A methionine on one helix of the target, EIIAB-Man from Bacillota, sits among leucine, isoleucine, valine and proline side chains in a greasy patch. Glutamates border the patch, and an extended loop runs off to one side. The binder is a 64-residue minibinder with two helices and a short tail. All structures and outcomes here are computed rather than measured, so every statement about binding is a prediction.

Target: MIGTIITGHGMFASGMLSSLKLIVGEMENIFAVDFSPENSPEDLEKELKQVLKKLSLCDSIVIFTDIMGGTPFKTSVTLTVELKNCYIIYGTNLPLLLEFSMLEKENNDMISLINQCISTGKEQMRLFQFKKFDFTEENYEDGI

Starting binder: SRIARQIAFLRRLYAHVRRRGAAALRAAGGGRDPALVRNVRRRVRIARTRLRNRIRLSRFEVPD

A model of the two together, with the target as the first chain:
Amino acid sequence: MIGTIITGHGMFASGMLSSLKLIVGEMENIFAVDFSPENSPEDLEKELKQVLKKLSLCDSIVIFTDIMGGTPFKTSVTLTVELKNCYIIYGTNLPLLLEFSMLEKENNDMISLINQCISTGKEQMRLFQFKKFDFTEENYEDGI
Amino acid sequence: SRIARQIAFLRRLYAHVRRRGAAALRAAGGGRDPALVRNVRRRVRIARTRLRNRIRLSRFEVPD
Repeated sequence: MIGTIITGHGMFASGMLSSLKLIVGEMENIFAVDFSPENSPEDLEKELKQVLKKLSLCDSIVIFTDIMGGTPFKTSVTLTVELKNCYIIYGTNLPLLLEFSMLEKENNDMISLINQCISTGKEQMRLFQFKKFDFTEENYEDGI
Repeated sequence: SRIARQIAFLRRLYAHVRRRGAAALRAAGGGRDPALVRNVRRRVRIARTRLRNRIRLSRFEVPD
């Protein structure tokens, strides 16, 4: 059983969880922990500790964070450094989370599974490049 | 190809949404919750629409 935490600045975590549930439906053992302007780093730490306790019976815990080096990321690292089977991802986007929701997690290497999710997240982040319009072949008929 | 992989992602997501919807309905007694049935049908329909849109929009996009 895999426990999941999303944490980030502002409403990153709650926004991502809201989108994830809208797309795939209700989920279990997943929590969003926001780092709002009103919250101190200590408030965030308390909330993350409470969520980690709720997930204490899970075989593994995966923590998805927004940016490397932010307070959500740092707090997640410091709270889990002595734990086994805790994994922290930074640079989370919605396709990465969607891939994680789709993969079979039983009997799987968690690092391999997480790396697959990261690969999907990268692949789905692209500029939509419109085809060029070729006027030279369809321009004016000369002789007019 | 990139576009083919992006389409494959949405095909897998569509199948996943269908499987989760079916499982949720079984757990709730096979359609005895009308709001759940509507929610599941909506998610499945929208998942199919996302896939269809990705395929159709590729005609306007620079190929792989």

In the starting model, the binder's first helix lays F9, L13 and H16 against that methionine, target M102, while binder R5 and R12 pair with target E123 and E99, respectively. Binder R20 and R43 meet the target around V24, and the end of the second helix and the tail follow the target loop from F128 to K131. Each mutant is made from the best design so far, initially this one.

Against the starting design, R20K is predicted to leave binding about unchanged. On the first helix, arginine hydrogen-bonds to the backbone of target V24 and E26. Lysine keeps the E26 bond and lies against V24 and G25, although binder H16 loses its bond to target S101. Another long, positive side chain seems an adequate substitute, but the mutation is not carried forward.

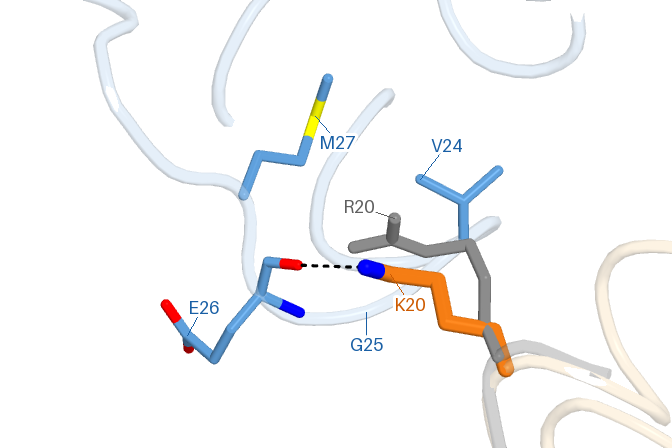
Binder R20K beside target V24, G25, E26 and M27, with the old side chain in gray, the new one in orange and target residues in blue. Here and below, any dashes link polar atoms that lie close in one sampled model; only those that persist from model to model count as bonds in the text.

Judged against the starting design, the F9N mutant's predicted hold on the target is far looser. Phenylalanine reaches from the first helix into a pocket formed by target P95, L98, M102, T120 and Q124. With asparagine, the binder cannot be placed reliably. A small polar amide probably leaves this mostly nonpolar pocket underfilled, and F9 stays.

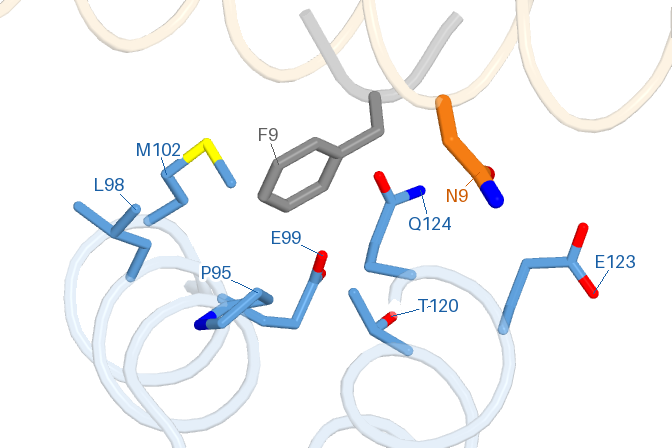
Binder F9N, laid onto the earlier design's pose, among target P95, L98, M102, T120 and Q124.

In the mutant combining R20N and V62Y, recognition of the target is expected to be far poorer than at the start. No dependable bound arrangement emerges. Asparagine may be too short to reach the target backbone at V24 and E26, while tyrosine adds bulk where the tail meets target Q129. This mutant alone cannot separate the two effects, and neither mutation is kept.

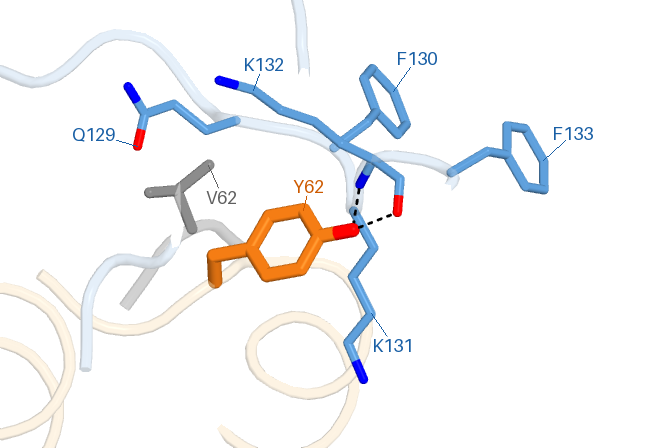
Binder V62Y beside the target loop from Q129 to F133.

R5M is predicted to bind about as well as the starting design, which remains the best so far. The salt bridge from the first helix to target E123 gives way to simple packing. Binder V17 and L57 pick up contacts with target V24 and F128, while binder R43 loses its bond to the V24 backbone. Either the exchanges balance or the salt bridge is worth little.

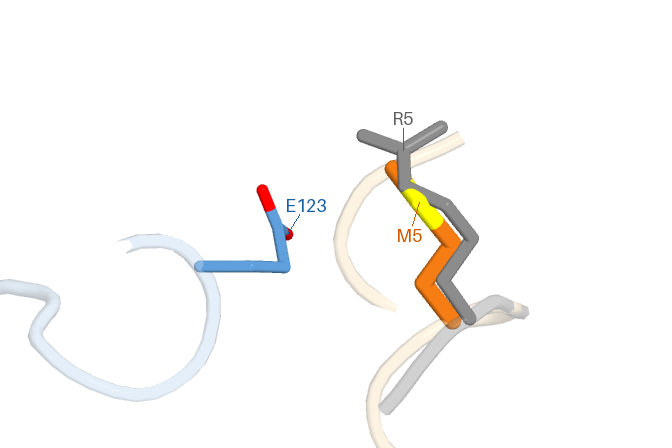
Binder R5M next to target E123.

With R2Q, the modelled hold on the target is firmer than the starting design's. Arginine at the beginning of the first helix sits close to target R126, positive against positive. Glutamine still rests on R126 and also hydrogen-bonds to the backbone of target E123 and M125. Binder I3 now touches R126, binder E61 forms a salt bridge with it, and binder F60 settles against target F130. Removing the repulsion plausibly lets both ends of the binder close around this loop. This mutant becomes the best design so far.

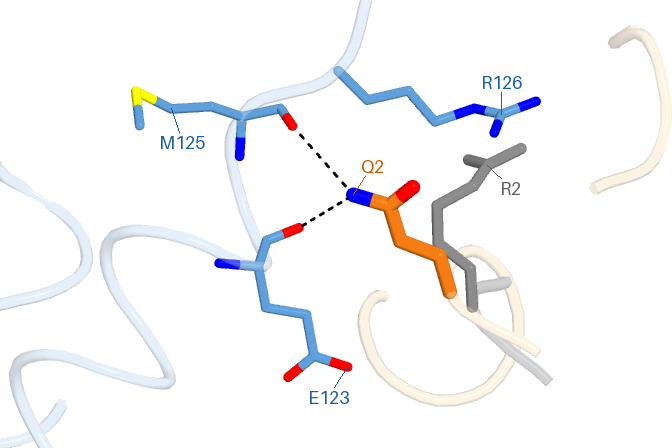
Binder R2Q with target E123, M125 and R126.

In the Q6R and R12G mutant, predicted recognition is far poorer than in the R2Q design, and the model finds no convincing placement. Binder Q6 had bonded to the backbone of target E123 and leaned on Q124, while binder R12 paired with target E99. A new positive charge near target R126, the lost salt bridge and glycine's tendency to loosen a helix could all contribute. Both mutations are dropped.

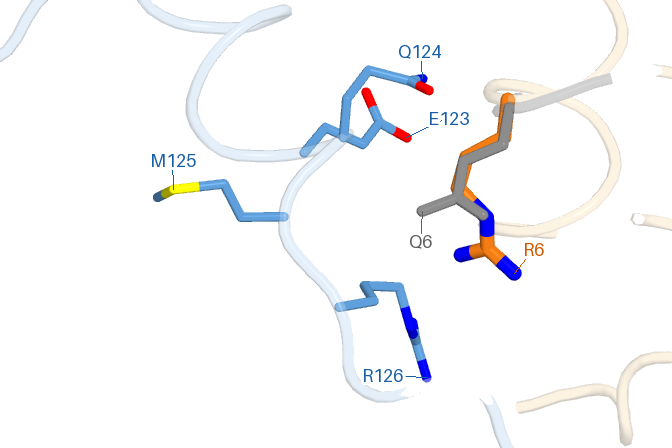
Binder Q6R near target E123, Q124, M125 and R126.

Made on the R2Q design, R20K is again predicted to leave binding much as it is. Lysine contacts target V24 and G25 and keeps the E26 backbone bond, but not the one to V24. Binder H16 and R43 also lose their bonds to the backbone of target S101 and V24, which suggests that those bonds are dispensable. R20 stays.

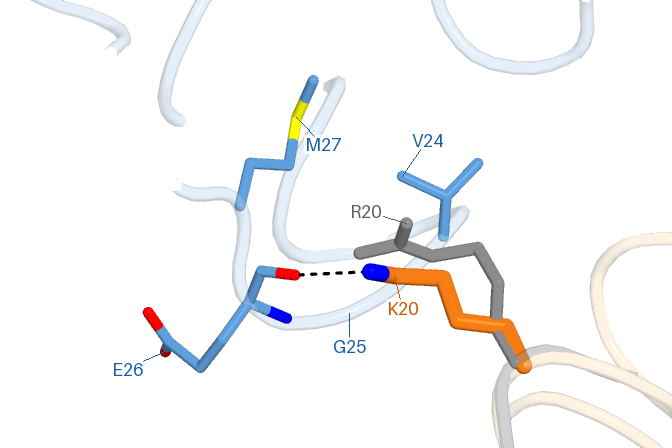
Binder R20K against the target stretch from V24 to M27.

Judged against the best design so far, the F9L mutant's computed hold is far looser, with no trustworthy bound structure. Leucine is hydrophobic, yet it fails to replace phenylalanine in the pocket around target L98 and M102. Taken with F9N, this suggests that the pocket needs the size and flat shape of the ring as well as its greasiness. F9 is retained.

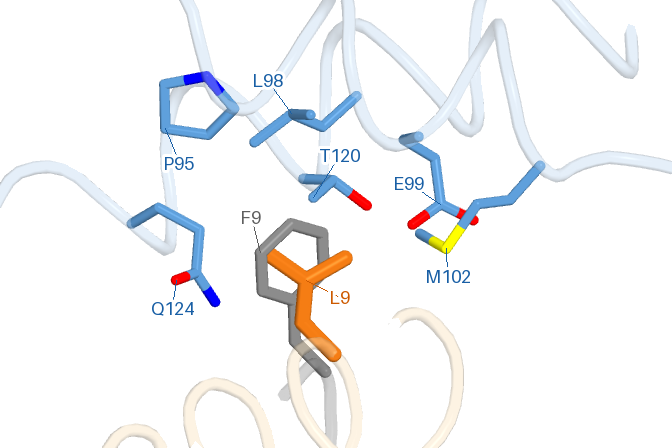
Binder F9L among target P95, L98, M102, T120 and Q124.

In the R5Q mutant, recognition is predicted to be on a par with the R2Q design. Glutamine keeps arginine's packing against target E123 but gives up the salt bridge. Since methionine is tolerated too, position 5 appears not to need a charge. The best design so far is unchanged.

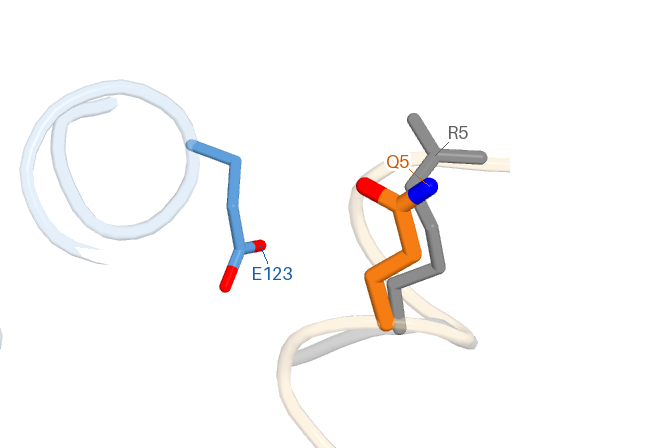
Binder R5Q beside target E123.

Against the R2Q design, Q6V with F60I is predicted to make a far poorer binder, one with no clear bound position. Valine cannot supply glutamine's side-chain bond to the backbone of target E123, and isoleucine lacks the ring that lay against target F130. Both are also beta-branched, which helices tend to disfavor. Either could be responsible, and neither is kept.

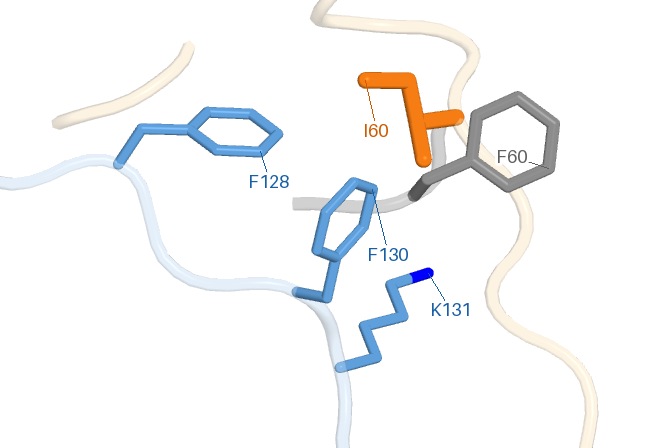
Binder F60I, laid onto the earlier design's pose, with target F128, F130 and K131.

The mutant pairing R59Y with F60I has a far looser predicted hold than the best design so far. The original residues end the second helix and bond to target K131 through their backbones. New side chains could in principle preserve those bonds, but the mutant yields no reliable complex to inspect. Both are discarded. F60I is common to this loss and the previous one, which makes it a suspect without isolating it.

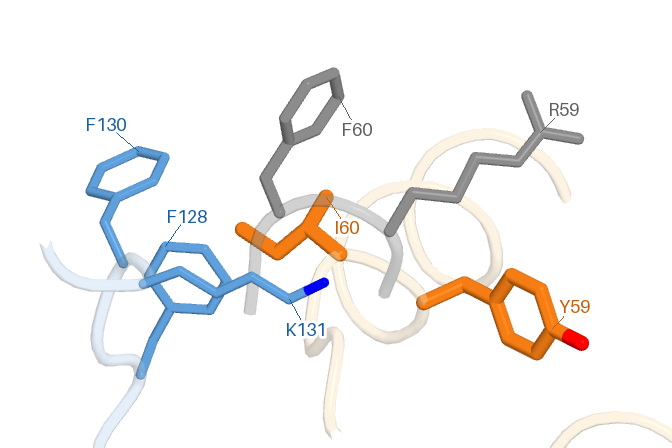
Binder R59Y and F60I, laid onto the earlier design's pose, near target F128, F130 and K131.

With Q2R and F60Y together, modelled recognition is poorer than in the R2Q design, so neither is adopted. Arginine brings back the like charge beside target R126 and forfeits glutamine's bonds to the target backbone, and binder I3, E61 and V62 all lose contact with R126. Tyrosine keeps the backbone bond to target K131 but leaves F130. Undoing R2Q could explain the decline by itself, so little can be concluded about tyrosine.

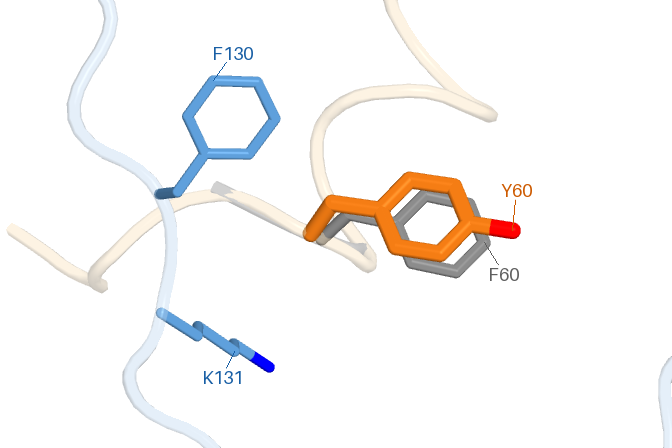
Binder F60Y next to target F130 and K131.

Against the best design so far, E61V is predicted to weaken binding greatly, leaving the binder's placement uncertain. This tail glutamate forms a salt bridge with target R126 and rests against F128. Valine is shorter and uncharged, so the lost charge pairing is a likely cause, though a change in the tail's shape could also matter. E61 stays.

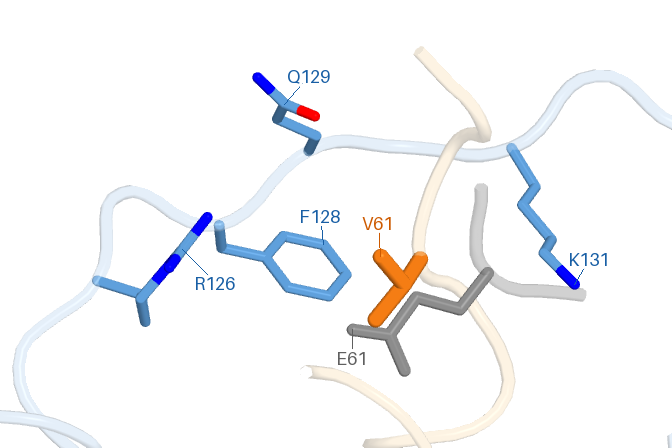
Binder E61V with target R126, F128, Q129 and K131.

The R43Q mutant's hold is expected to be looser than the R2Q design's. From the second helix, arginine stretches across target L22, V24 and G25 and bonds to the V24 backbone. Glutamine only grazes target K21, L22 and G25. Because earlier mutants shed that hydrogen bond without a clear cost, lost reach and packing seem the better explanation. R43 is kept.

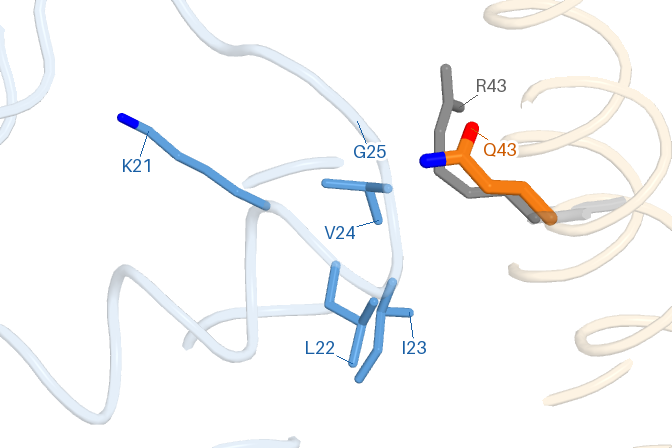
Binder R43Q beside the target stretch from K21 to G25.

In the mutant carrying H16F and A24E, predicted recognition is better than in the R2Q design. Histidine on the first helix touched target M102 and bonded to the S101 backbone, whereas phenylalanine packs against both V24 and M102. Binder position 24 goes from no steady contact to brushing target V24 and G25, and binder R43 gains contact with target I23. A nonpolar ring plausibly suits this greasy surface, but neither mutation is tested alone, so the credit belongs to the pair. Both join R2Q in the best design so far.

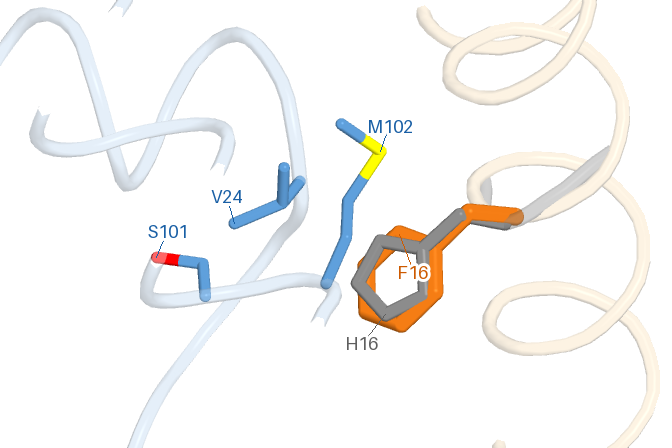
Binder H16F with target V24, S101 and M102.

Against this updated design, Q6Y with D64Q is predicted to give a poorer binder. Tyrosine trades glutamine's bond to the target E123 backbone and its Q124 contact for packing on E123 and R126 and a bond to R126. Binder residue 64, which only skimmed R126, now bonds to the backbone of target L127, and binder F16 gains contact with target S101. However, binder Q2 loses its grip on target E123, M125 and R126, perhaps crowded out by the ring. Neither mutation is kept.

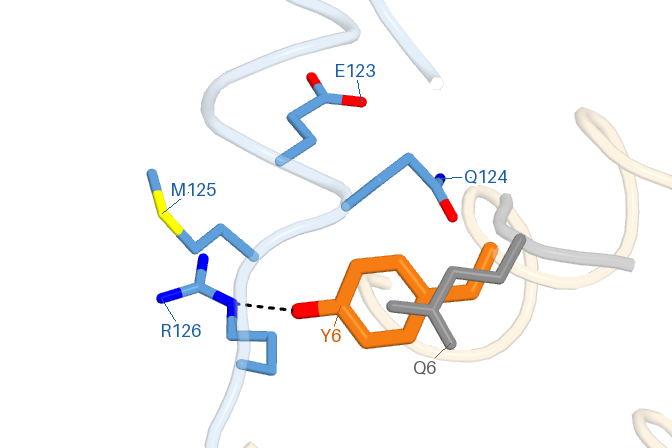
Binder Q6Y near target E123, Q124, M125 and R126.

Judged against the best design so far, the V62Y mutant's predicted hold is neither firmer nor looser, and valine stays. The tail's backbone bonds to target R126 and Q129 survive, as does packing on Q129, while the contact with K131 goes. This points toward R20N as the trouble in the earlier double mutant, although that one was made on a different background.

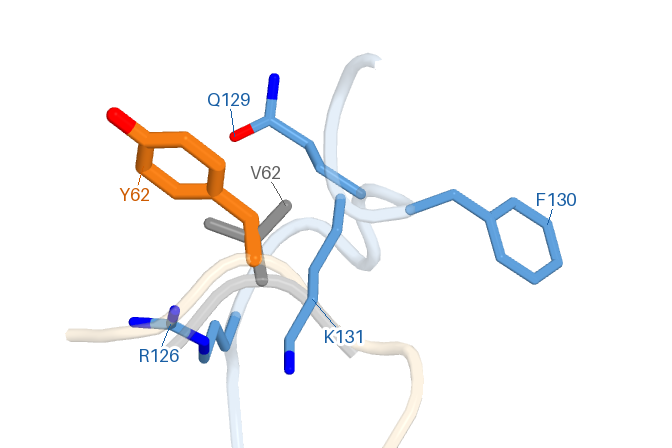
Binder V62Y with target R126, Q129, F130 and K131.

In the V62L mutant, recognition is predicted to match that of the best design so far. Leucine likewise keeps the backbone bonds and the packing on target Q129 while losing K131, and binder D64 comes to rest on target R126. Position 62 seems to work mainly through its backbone. The mutation is not carried forward.

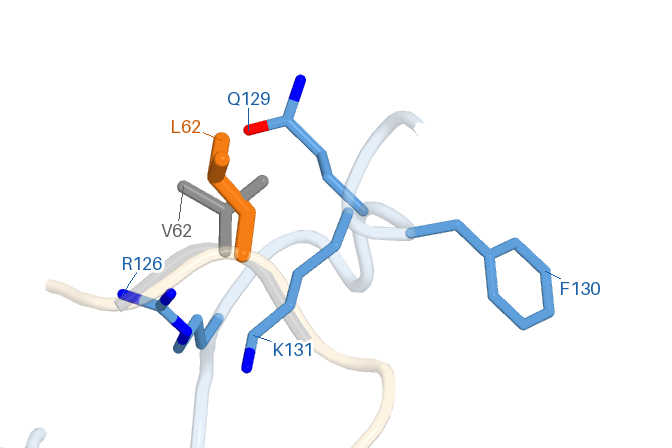
Binder V62L with target R126, Q129, F130 and K131.

The best design overall carries R2Q, H16F and A24E. It is predicted to bind far better than the start, and its interface is modelled with confidence.

Final binder: SQIARQIAFLRRLYAFVRRRGAAELRAAGGGRDPALVRNVRRRVRIARTRLRNRIRLSRFEVPD

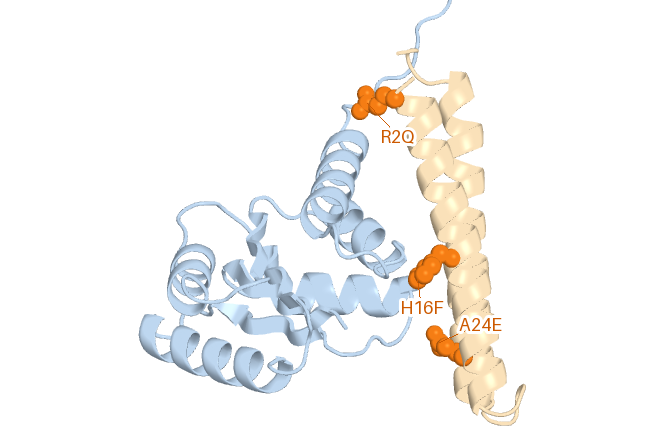
The whole final complex, with the target in pale blue, the binder in pale orange and the side chains that differ from the start as orange spheres.

For this target, the predictions favor a hydrophobic face on the binder's first helix, with F9 in the pocket by target L98 and M102, L13 alongside, and F16, supported only in combination with E24, spanning target V24 and M102. Long, positive side chains suit the target stretch from L22 to E26: arginine or lysine at binder position 20, and arginine at 43. Around target R126, the models prefer a neutral hydrogen-bonding glutamine at binder position 2 and a glutamate at 61.

Binder Q6, R12, R59 and F60 are sensible to keep, though the evidence comes only from paired mutations. Positions 5 and 62 accept the single substitutions tried, with the tail's backbone still bonded to the target loop. What the predictions discourage is a smaller side chain at 9, shorter ones at 43 and probably 20, loss of the acid at 61, and a positive charge facing target R126.